Substitutions in an antibody Fv modelled against a bacterial NAD(P)H-dependent oxidoreductase

The target was a bacterial NAD(P)H-dependent oxidoreductase (residues given without a prefix): MKKILVFSTSNSKNSINQKFAKYVANLIPNIKTTLLDINDFEMPIYSIDRENTYGIHPLAHDFKKNVKGHDALIISLAEHNGAYTAAFKNIFDWISRINDGSIWYDKPILLLSTSPGPRGAKTVLNTAKVTFGLMSKGEVTPFSLPEFNKNFDTNTGITDTLLKNELDKCITNFTNSI

The starting Fv (heavy chain H: and light chain L:, each numbered sequentially) was: VH: EVQLVESGGGLVKPGGSLKLSCTASGFTVSSYAMSWVRQTPEKRLEWVAFITLKGDKTYYPDTVKGRFTISRDNAENTLYLQMSSLKSEDTAIYYCARANGGPLDYWGLGTTLTVSS VL: DIQMTQSPSSLSASLGGRVTITCKASQDIKKLLAWYQHKPGKGPRLLIHYAKTLAPGIPSRFSGSGSGRDYSFSISNLEPEDVATYYCLQDLDLYSFGAGTKLELK

Computed backbone of the complex, before any changes:
Amino acid sequence: MKKILVFSTSNSKNSINQKFAKYVANLIPNIKTTLLDINDFEMPIYSIDRENTYGIHPLAHDFKKNVKGHDALIISLAEHNGAYTAAFKNIFDWISRINDGSIWYDKPILLLSTSPGPRGAKTVLNTAKVTFGLMSKGEVTPFSLPEFNKNFDTNTGITDTLLKNELDKCITNFTNSI
Amino acid sequence: EVQLVESGGGLVKPGGSLKLSCTASGFTVSSYAMSWVRQTPEKRLEWVAFITLKGDKTYYPDTVKGRFTISRDNAENTLYLQMSSLKSEDTAIYYCARANGGPLDYWGLGTTLTVSS
Amino acid sequence: DIQMTQSPSSLSASLGGRVTITCKASQDIKKLLAWYQHKPGKGPRLLIHYAKTLAPGIPSRFSGSGSGRDYSFSISNLEPEDVATYYCLQDLDLYSFGAGTKLELK
Repeated sequence: MKKILVFSTSNSKNSINQKFAKYVANLIPNIKTTLLDINDFEMPIYSIDRENTYGIHPLAHDFKKNVKGHDALIISLAEHNGAYTAAFKNIFDWISRINDGSIWYDKPILLLSTSPGPRGAKTVLNTAKVTFGLMSKGEVTPFSLPEFNKNFDTNTGITDTLLKNELDKCITNFTNSI
Repeated sequence: EVQLVESGGGLVKPGGSLKLSCTASGFTVSSYAMSWVRQTPEKRLEWVAFITLKGDKTYYPDTVKGRFTISRDNAENTLYLQMSSLKSEDTAIYYCARANGGPLDYWGLGTTLTVSS
Repeated sequence: DIQMTQSPSSLSASLGGRVTITCKASQDIKKLLAWYQHKPGKGPRLLIHYAKTLAPGIPSRFSGSGSGRDYSFSISNLEPEDVATYYCLQDLDLYSFGAGTKLELK
């Protein structure tokens, strides 16, 4: 049975990206899901000076062990000011310093984004698709859910038929890449 | 299992010199920043030497700067503290400790230095 | 020089009780604070790092909190093995330790 690591890049307790990531993971049959809370990996802001003085933060190693221990990833990106959240970017910067394999161990990634607005966090999604593709060989399957409050219901999931069909195709591509 | 074992403590007269050793097992000393920390008779903990992970820089508080030198020997997996011009206020239990991304996560049992006339 | 002011200097508490120890830094240390337990004849033991994160193998009855300059450490459900001296440590700029808090059982 395949194991999938699932997390949102938002550090909010009531993150729409976390709700969306959980929903998408539940659509995939015959997998084990680990829901990771990035708030468990709060570290001082990355600095090369801090790394050179004290070494790599132990929580960075713990985060990367979680990645290594799973067969694939589902990541839902929150967008802050057209970019990654500060919380995720800091984790990303710390784990990029670990030299035991590529940043995502070449694992397939279902790369999601959502926001309340019409752009669906697509700016950060496109940035991450390019960056993750350069840093890791695993296939990256992207999907953006615009207008979360309009297009998502907590009980029934995606309410727009065309968006749901598009997501189902992304899920099929992702599961075939595992 | 991570272990740190200090040795080389003893009784020294003021102005004397002594070299402490700390032998590591379960990890490689060159893969971590390392520190010496002492506990005074008043039960205060005081950092006295630090060597960075890269090993390219060493740091000391003003109280021991110029008198204490931290070094490591990668072949022996051993950390050293060379102490000279010893004063009575240097009397303490000296611990070797491993830094892991900031905090000192493993410590030895300590070795006692007494500086007395 | 970052000064760490730890209080109280000593505590006496009953089995099963709760105690709280505080450390105040002379400047913002950005949660770069650790807590240690020290027993005679042993090396200090790391309990908490980054203000609130438990070290591996440390039971959850130990907890930490704080930010900026003001930090707290608590032990709940006190056990006989908790008799020790406790120290805070800042790791923003090398190291500075608090003066220690000796914990005794009534």

All structures and binding changes were computational predictions, not measurements.

With H:p.Gly101Ala and L:p.Leu92Phe, the modelled complex seemed far more loosely bound than the starting design. Originally, the backbone of H:Gly101 in CDR-H3 hydrogen-bonded to target Arg50 and Tyr54, which L:Leu92 in CDR-L3 only grazed. The variant could not be placed reliably. Even a methyl group may have crowded this close backbone approach, although the two substitutions were not separated.

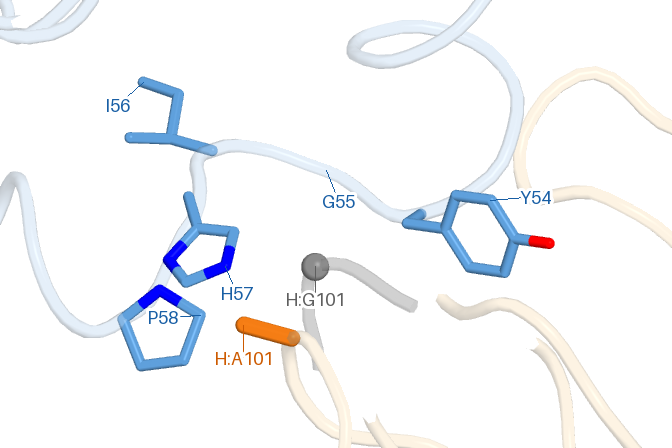
H:p.Gly101Ala near target Tyr54, Gly55 and His57, with the old side chain in gray, the new one in orange and target residues in blue. Only one of the repeated predictions is pictured each time, with dashes for its possible hydrogen bonds; the text goes by what most predictions agree on, which may be fewer bonds.

A variant carrying H:p.Gly101Tyr and L:p.Asp91Trp was predicted to bind much more weakly than the starting design, still the current lead. L:Asp91 in CDR-L3 had formed a salt bridge with Arg50 and backbone hydrogen bonds to Arg50 and Tyr54. No dependable pose emerged, plausibly because the pair added bulk while removing the arginine's charge partner.

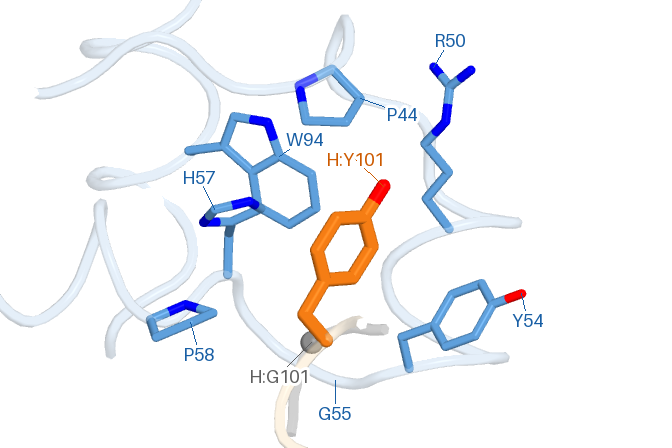
H:p.Gly101Tyr near target Arg50, Tyr54 and Trp94.

For H:p.Leu53Tyr with L:p.Asp91Tyr, predicted binding deteriorated sharply relative to the current lead. H:Leu53 in CDR-H2 had lightly touched Asn52, Thr53 and Gly55, and the new contacts were uncertain. Loss of the L:Asp91 salt bridge could have masked any effect of the heavy-chain change.

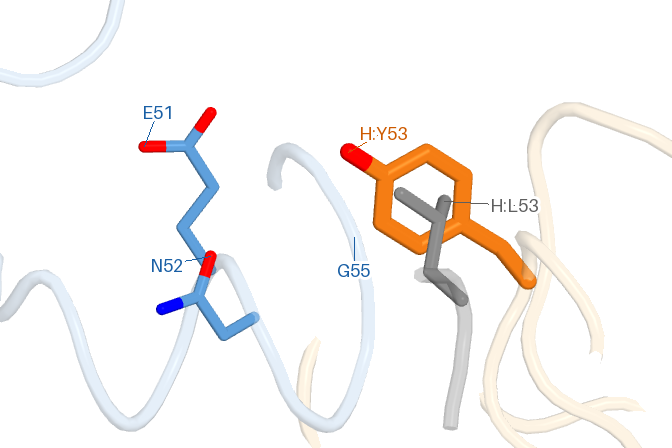
H:p.Leu53Tyr beside target Glu51, Asn52 and Gly55.

Computed engagement of the target by the H:p.Leu53Ile and H:p.Gly55Phe variant intensified. Unlike leucine, H:Ile53 packed against Asn52 and Gly55 and made a main-chain hydrogen bond with Thr53. Neighbouring H:Lys54 gained a main-chain bond with Asn52, and H:Phe55 brushed Asn52, whereas the glycine had made no steady contact. Together, the substitutions may have settled CDR-H2 against the target backbone. Both were carried forward in the new current lead.

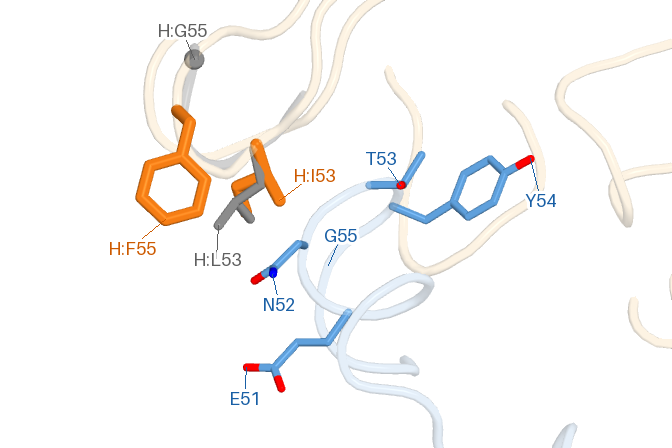
H:p.Leu53Ile and H:p.Gly55Phe with target Glu51 through Gly55.

With L:p.Lys30Ile and L:p.Thr53Arg, the modelled complex seemed more loosely bound than the current lead. Neither residue at L:30 in CDR-L1 contacted the target consistently. In CDR-L2, L:Arg53 kept the threonine's contact with Leu59, hydrogen-bonded to the backbone of Asn39 and Asp40, and formed a salt bridge with Asp40. However, adjacent L:Lys52 lost its salt bridge to Glu42, a cost that may have outweighed those gains.

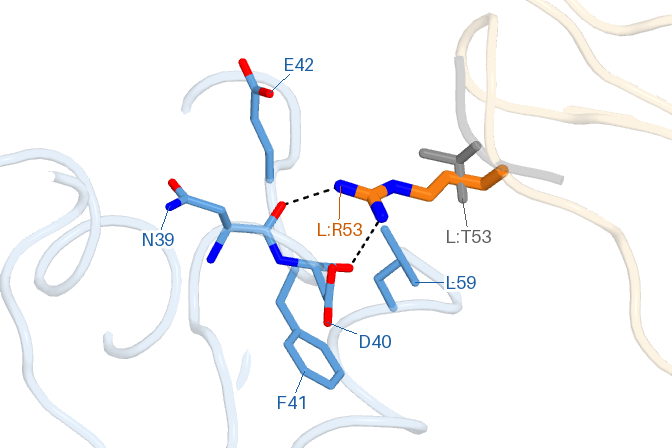
L:p.Thr53Arg among target Asn39, Asp40, Glu42 and Leu59.

The binder carrying L:p.Leu94Asn and L:p.Tyr95Phe was predicted to bind far more weakly than the current lead. Both CDR-L3 positions had engaged Tyr54, L:Leu94 through a backbone hydrogen bond and L:Tyr95 through packing. Those interactions remained chemically possible, yet no reliable arrangement was found, so the contacts did not readily explain the loss.

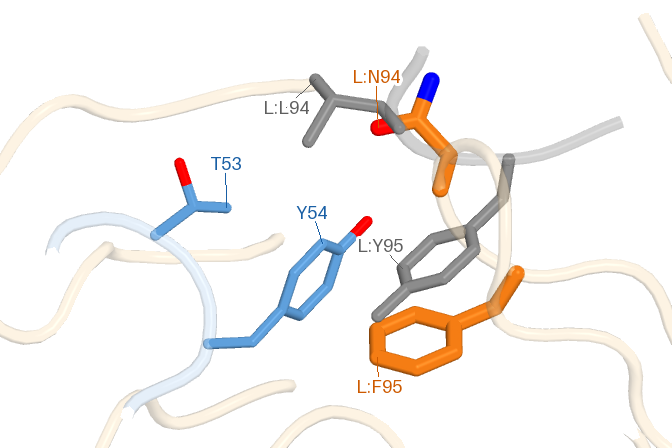
L:p.Leu94Asn and L:p.Tyr95Phe beside target Thr53 and Tyr54.

For L:p.Asp91Gly with L:p.Leu94Tyr, computed binding fell far below that of the current lead. Both original residues had made backbone hydrogen bonds to Tyr54, and the variant's placement was unresolved. Glycine removed the carboxylate facing Arg50 and may have loosened the loop, while the larger residue at L:94 could also have contributed.

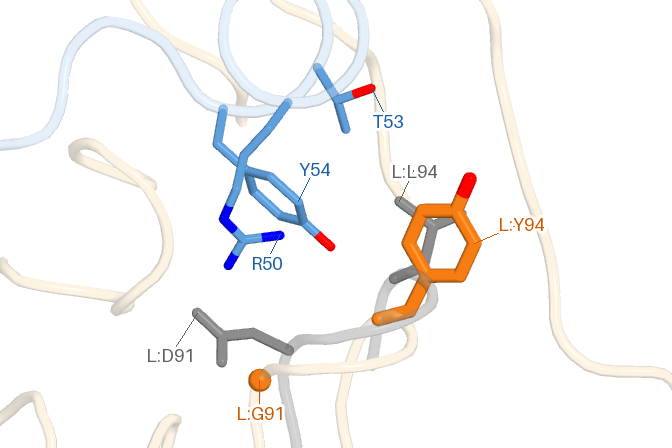
L:p.Asp91Gly and L:p.Leu94Tyr with target Arg50, Thr53 and Tyr54.

Predicted engagement by the H:p.Gly101Ile and L:p.Tyr50Asn variant waned greatly. In the current lead, L:Tyr50 in CDR-L2 lay against Glu42, Met43 and Pro44 and hydrogen-bonded to the Met43 backbone. The new geometry was uncertain, but asparagine probably could not cover the same surface, and branched isoleucine may have obstructed CDR-H3.

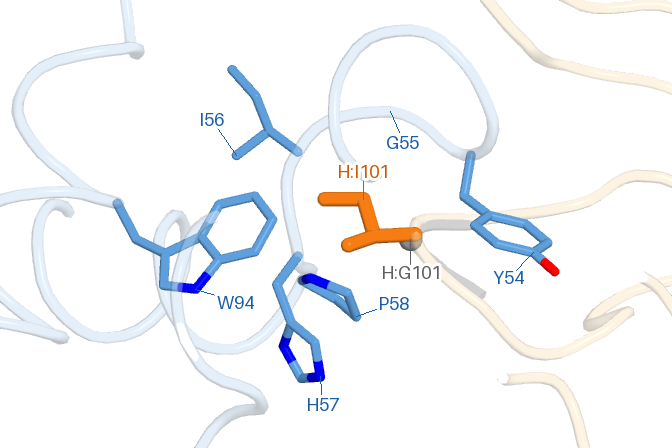
H:p.Gly101Ile, superimposed on the earlier design's pose, near target Tyr54, His57 and Trp94.

With H:p.Ile53Ser and H:p.Gly102Phe, the computed complex appeared much less tightly bound. H:Ile53 had packed against Asn52 and Gly55, while H:Gly102 in CDR-H3 had only skimmed Arg50 and Tyr54. No trustworthy pose was obtained. Reduced packing by the small, polar serine and crowding by phenylalanine were both plausible causes.

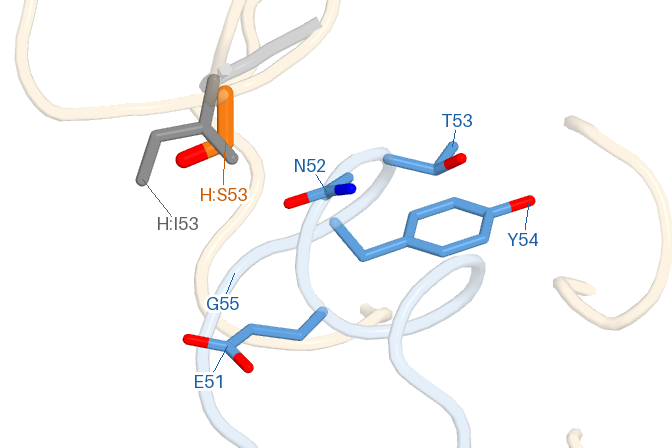
H:p.Ile53Ser beside target Asn52, Thr53 and Gly55.

A variant combining H:p.Gly101Phe and L:p.Lys31Asn was expected to bind far more weakly than the current lead. L:Lys31 in CDR-L1 had formed a salt bridge with Glu42, which neutral asparagine could not reproduce. A ring at H:101 may also have disrupted the backbone bonds to Arg50 and Tyr54, though the model was too uncertain to show this.

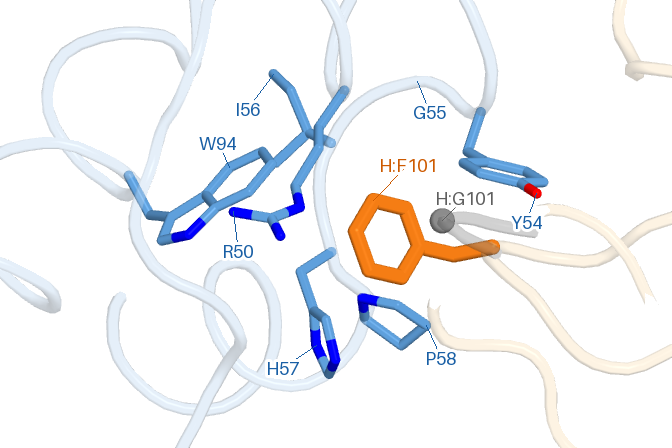
H:p.Gly101Phe near target Arg50, Tyr54 and His57.

For H:p.Gly101Ser with L:p.Asp93Thr, predicted binding deteriorated markedly against the current lead, and no binding mode was well defined. L:Asp93 in CDR-L3 had made only marginal contact with Tyr54. The glycine replacement was therefore the likelier cause, suggesting that even a small polar side chain fitted poorly there.

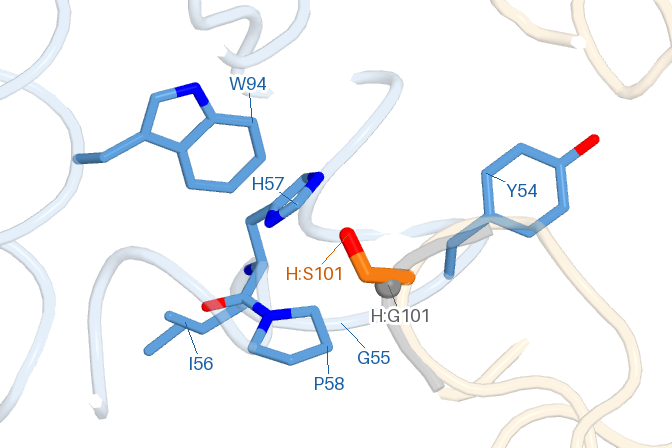
H:p.Gly101Ser near target Tyr54, Gly55 and Pro58.

Modelled engagement by the H:p.Lys54Thr and L:p.Asp91Asn variant dropped steeply. H:Lys54 had rested against Asn52 and bonded to its backbone, and L:Asp91 had paired with Arg50; the variant had no reliable placement. Because asparagine resembles aspartate in size, the result was consistent with a need for charge at L:91, although a disturbed CDR-H2 could not be excluded.

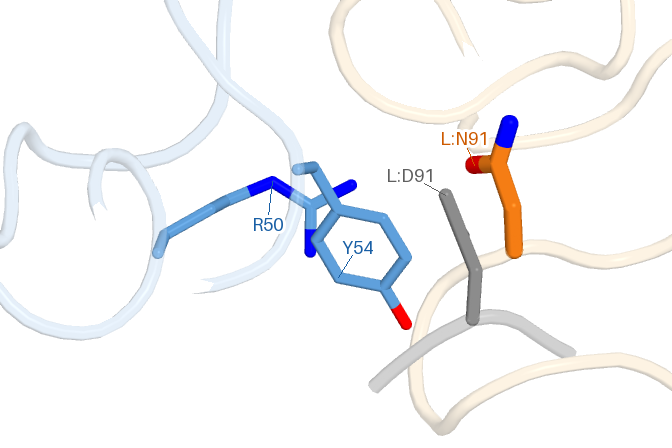
L:p.Asp91Asn beside target Arg50 and Tyr54.

With H:p.Gly102Gln and L:p.Tyr50Phe, the predicted complex seemed far more loosely bound. L:Phe50 retained packing against Glu42, Met43 and Pro44 but lacked the tyrosine's hydrogen bond to Met43. H:Gln102 replaced glancing contacts with a hydrogen bond to Arg50 and packing against Tyr54. Meanwhile, Arg50 lost its backbone hydrogen bonds from H:Gly101 and L:Asp91 and its packing with L:Leu32. The new contact may thus have drawn the arginine out of a more favorable network.

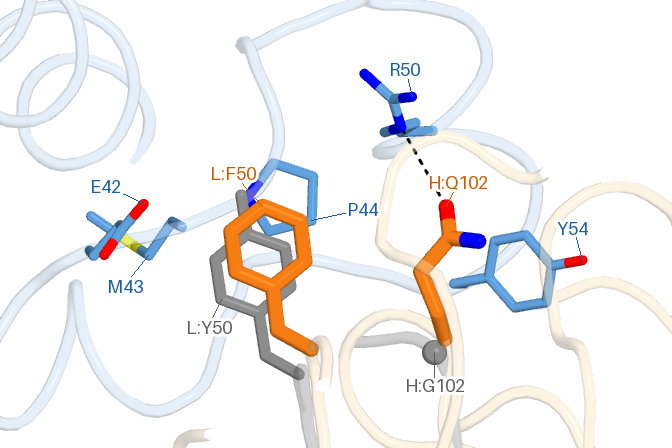
L:p.Tyr50Phe and H:p.Gly102Gln with target Glu42, Met43, Pro44, Arg50 and Tyr54.

The binder with H:p.Gly101Arg and L:p.Asp93Glu was computed to bind much more weakly than the current lead, and its contacts could not be assigned. Glutamate preserved the charge at a position that had scarcely reached Tyr54. The more probable cause was the long arginine side chain, introduced where the glycine backbone had bonded to Arg50 and Tyr54.

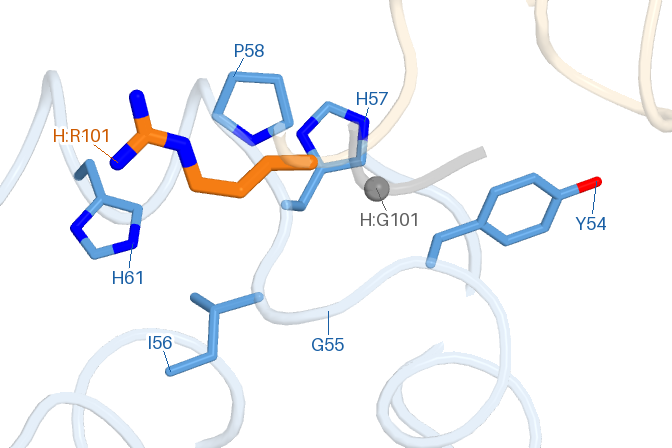
H:p.Gly101Arg near target Tyr54, His57 and His61.

For H:p.Ile53Tyr with L:p.Leu92Glu, predicted binding improved greatly over the current lead. H:Tyr53 kept the isoleucine's contacts, extended its packing to Glu51 and Tyr54, and added a main-chain hydrogen bond with Asn52. L:Asp91 also gained packing against Tyr54. L:Glu92 merely grazed Tyr54, whereas leucine had grazed both Arg50 and Tyr54. The contacts pointed to the broad aromatic side chain, but added negative charge near Arg50 may also have helped. The earlier loss with tyrosine at H:53 therefore probably reflected the accompanying L:p.Asp91Tyr. Both new substitutions were retained in the current lead.

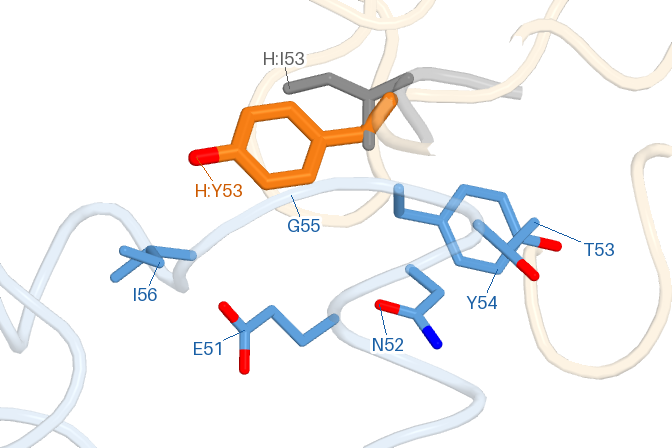
H:p.Ile53Tyr with target Glu51 through Ile56.

Predicted engagement by the L:p.Asp91Tyr and L:p.Asp93Ser variant waned sharply. L:Ser93, like the aspartate before it, hardly touched Tyr54. L:Tyr91 kept the backbone hydrogen bond to Tyr54 but lost the packing there, along with the salt bridge and backbone bond to Arg50. Arg50 also parted from H:Gly101 and L:Leu32 and lay near the like-charged L:Lys30. This suggested that L:Asp91 had held the arginine in position for its other partners.

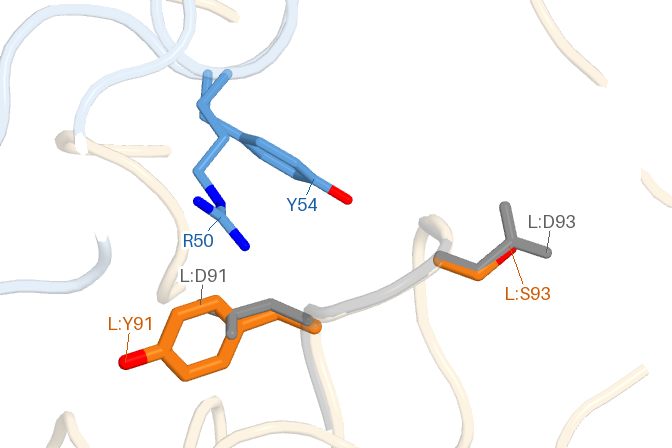
L:p.Asp91Tyr and L:p.Asp93Ser beside target Arg50 and Tyr54.

The best design overall differed from the start by H:p.Leu53Tyr, H:p.Gly55Phe and L:p.Leu92Glu. It was predicted to bind far more strongly than the starting Fv, with a confidently modelled interface.

Its sequence was: VH: EVQLVESGGGLVKPGGSLKLSCTASGFTVSSYAMSWVRQTPEKRLEWVAFITYKFDKTYYPDTVKGRFTISRDNAENTLYLQMSSLKSEDTAIYYCARANGGPLDYWGLGTTLTVSS VL: DIQMTQSPSSLSASLGGRVTITCKASQDIKKLLAWYQHKPGKGPRLLIHYAKTLAPGIPSRFSGSGSGRDYSFSISNLEPEDVATYYCLQDEDLYSFGAGTKLELK

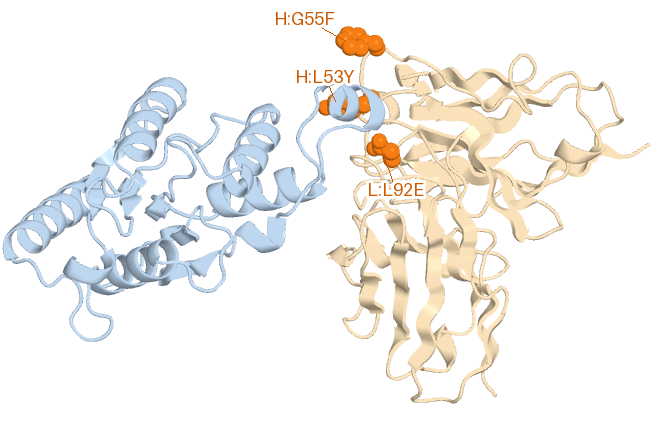
The final complex, with the target in pale blue, the binder in pale orange and side chains that differ from the start as orange spheres.

Taken together, the predictions favored a binder that held target Arg50 and Tyr54 with glycine at H:101 and aspartate at L:91, supported by hydrophobic packing from L:Leu32, L:Tyr95, H:Ala33 and H:Phe50. They also favored tyrosine at H:53, in a CDR-H2 whose backbone paired with target Asn52 and Thr53; H:Phe55 and L:Glu92 accompanied the gains, though their own contributions were never isolated. The preferred designs kept the aromatic L:Tyr50 against target Glu42 to Pro44, and the positive L:Lys31 and L:Lys52 beside Glu42. Within the limits of paired substitutions, the predictions argued against adding side chains at H:101 or H:102, removing the charge at L:91, altering L:Leu94 and L:Tyr95 together, or gaining new contacts at the expense of those already holding Arg50 and Glu42.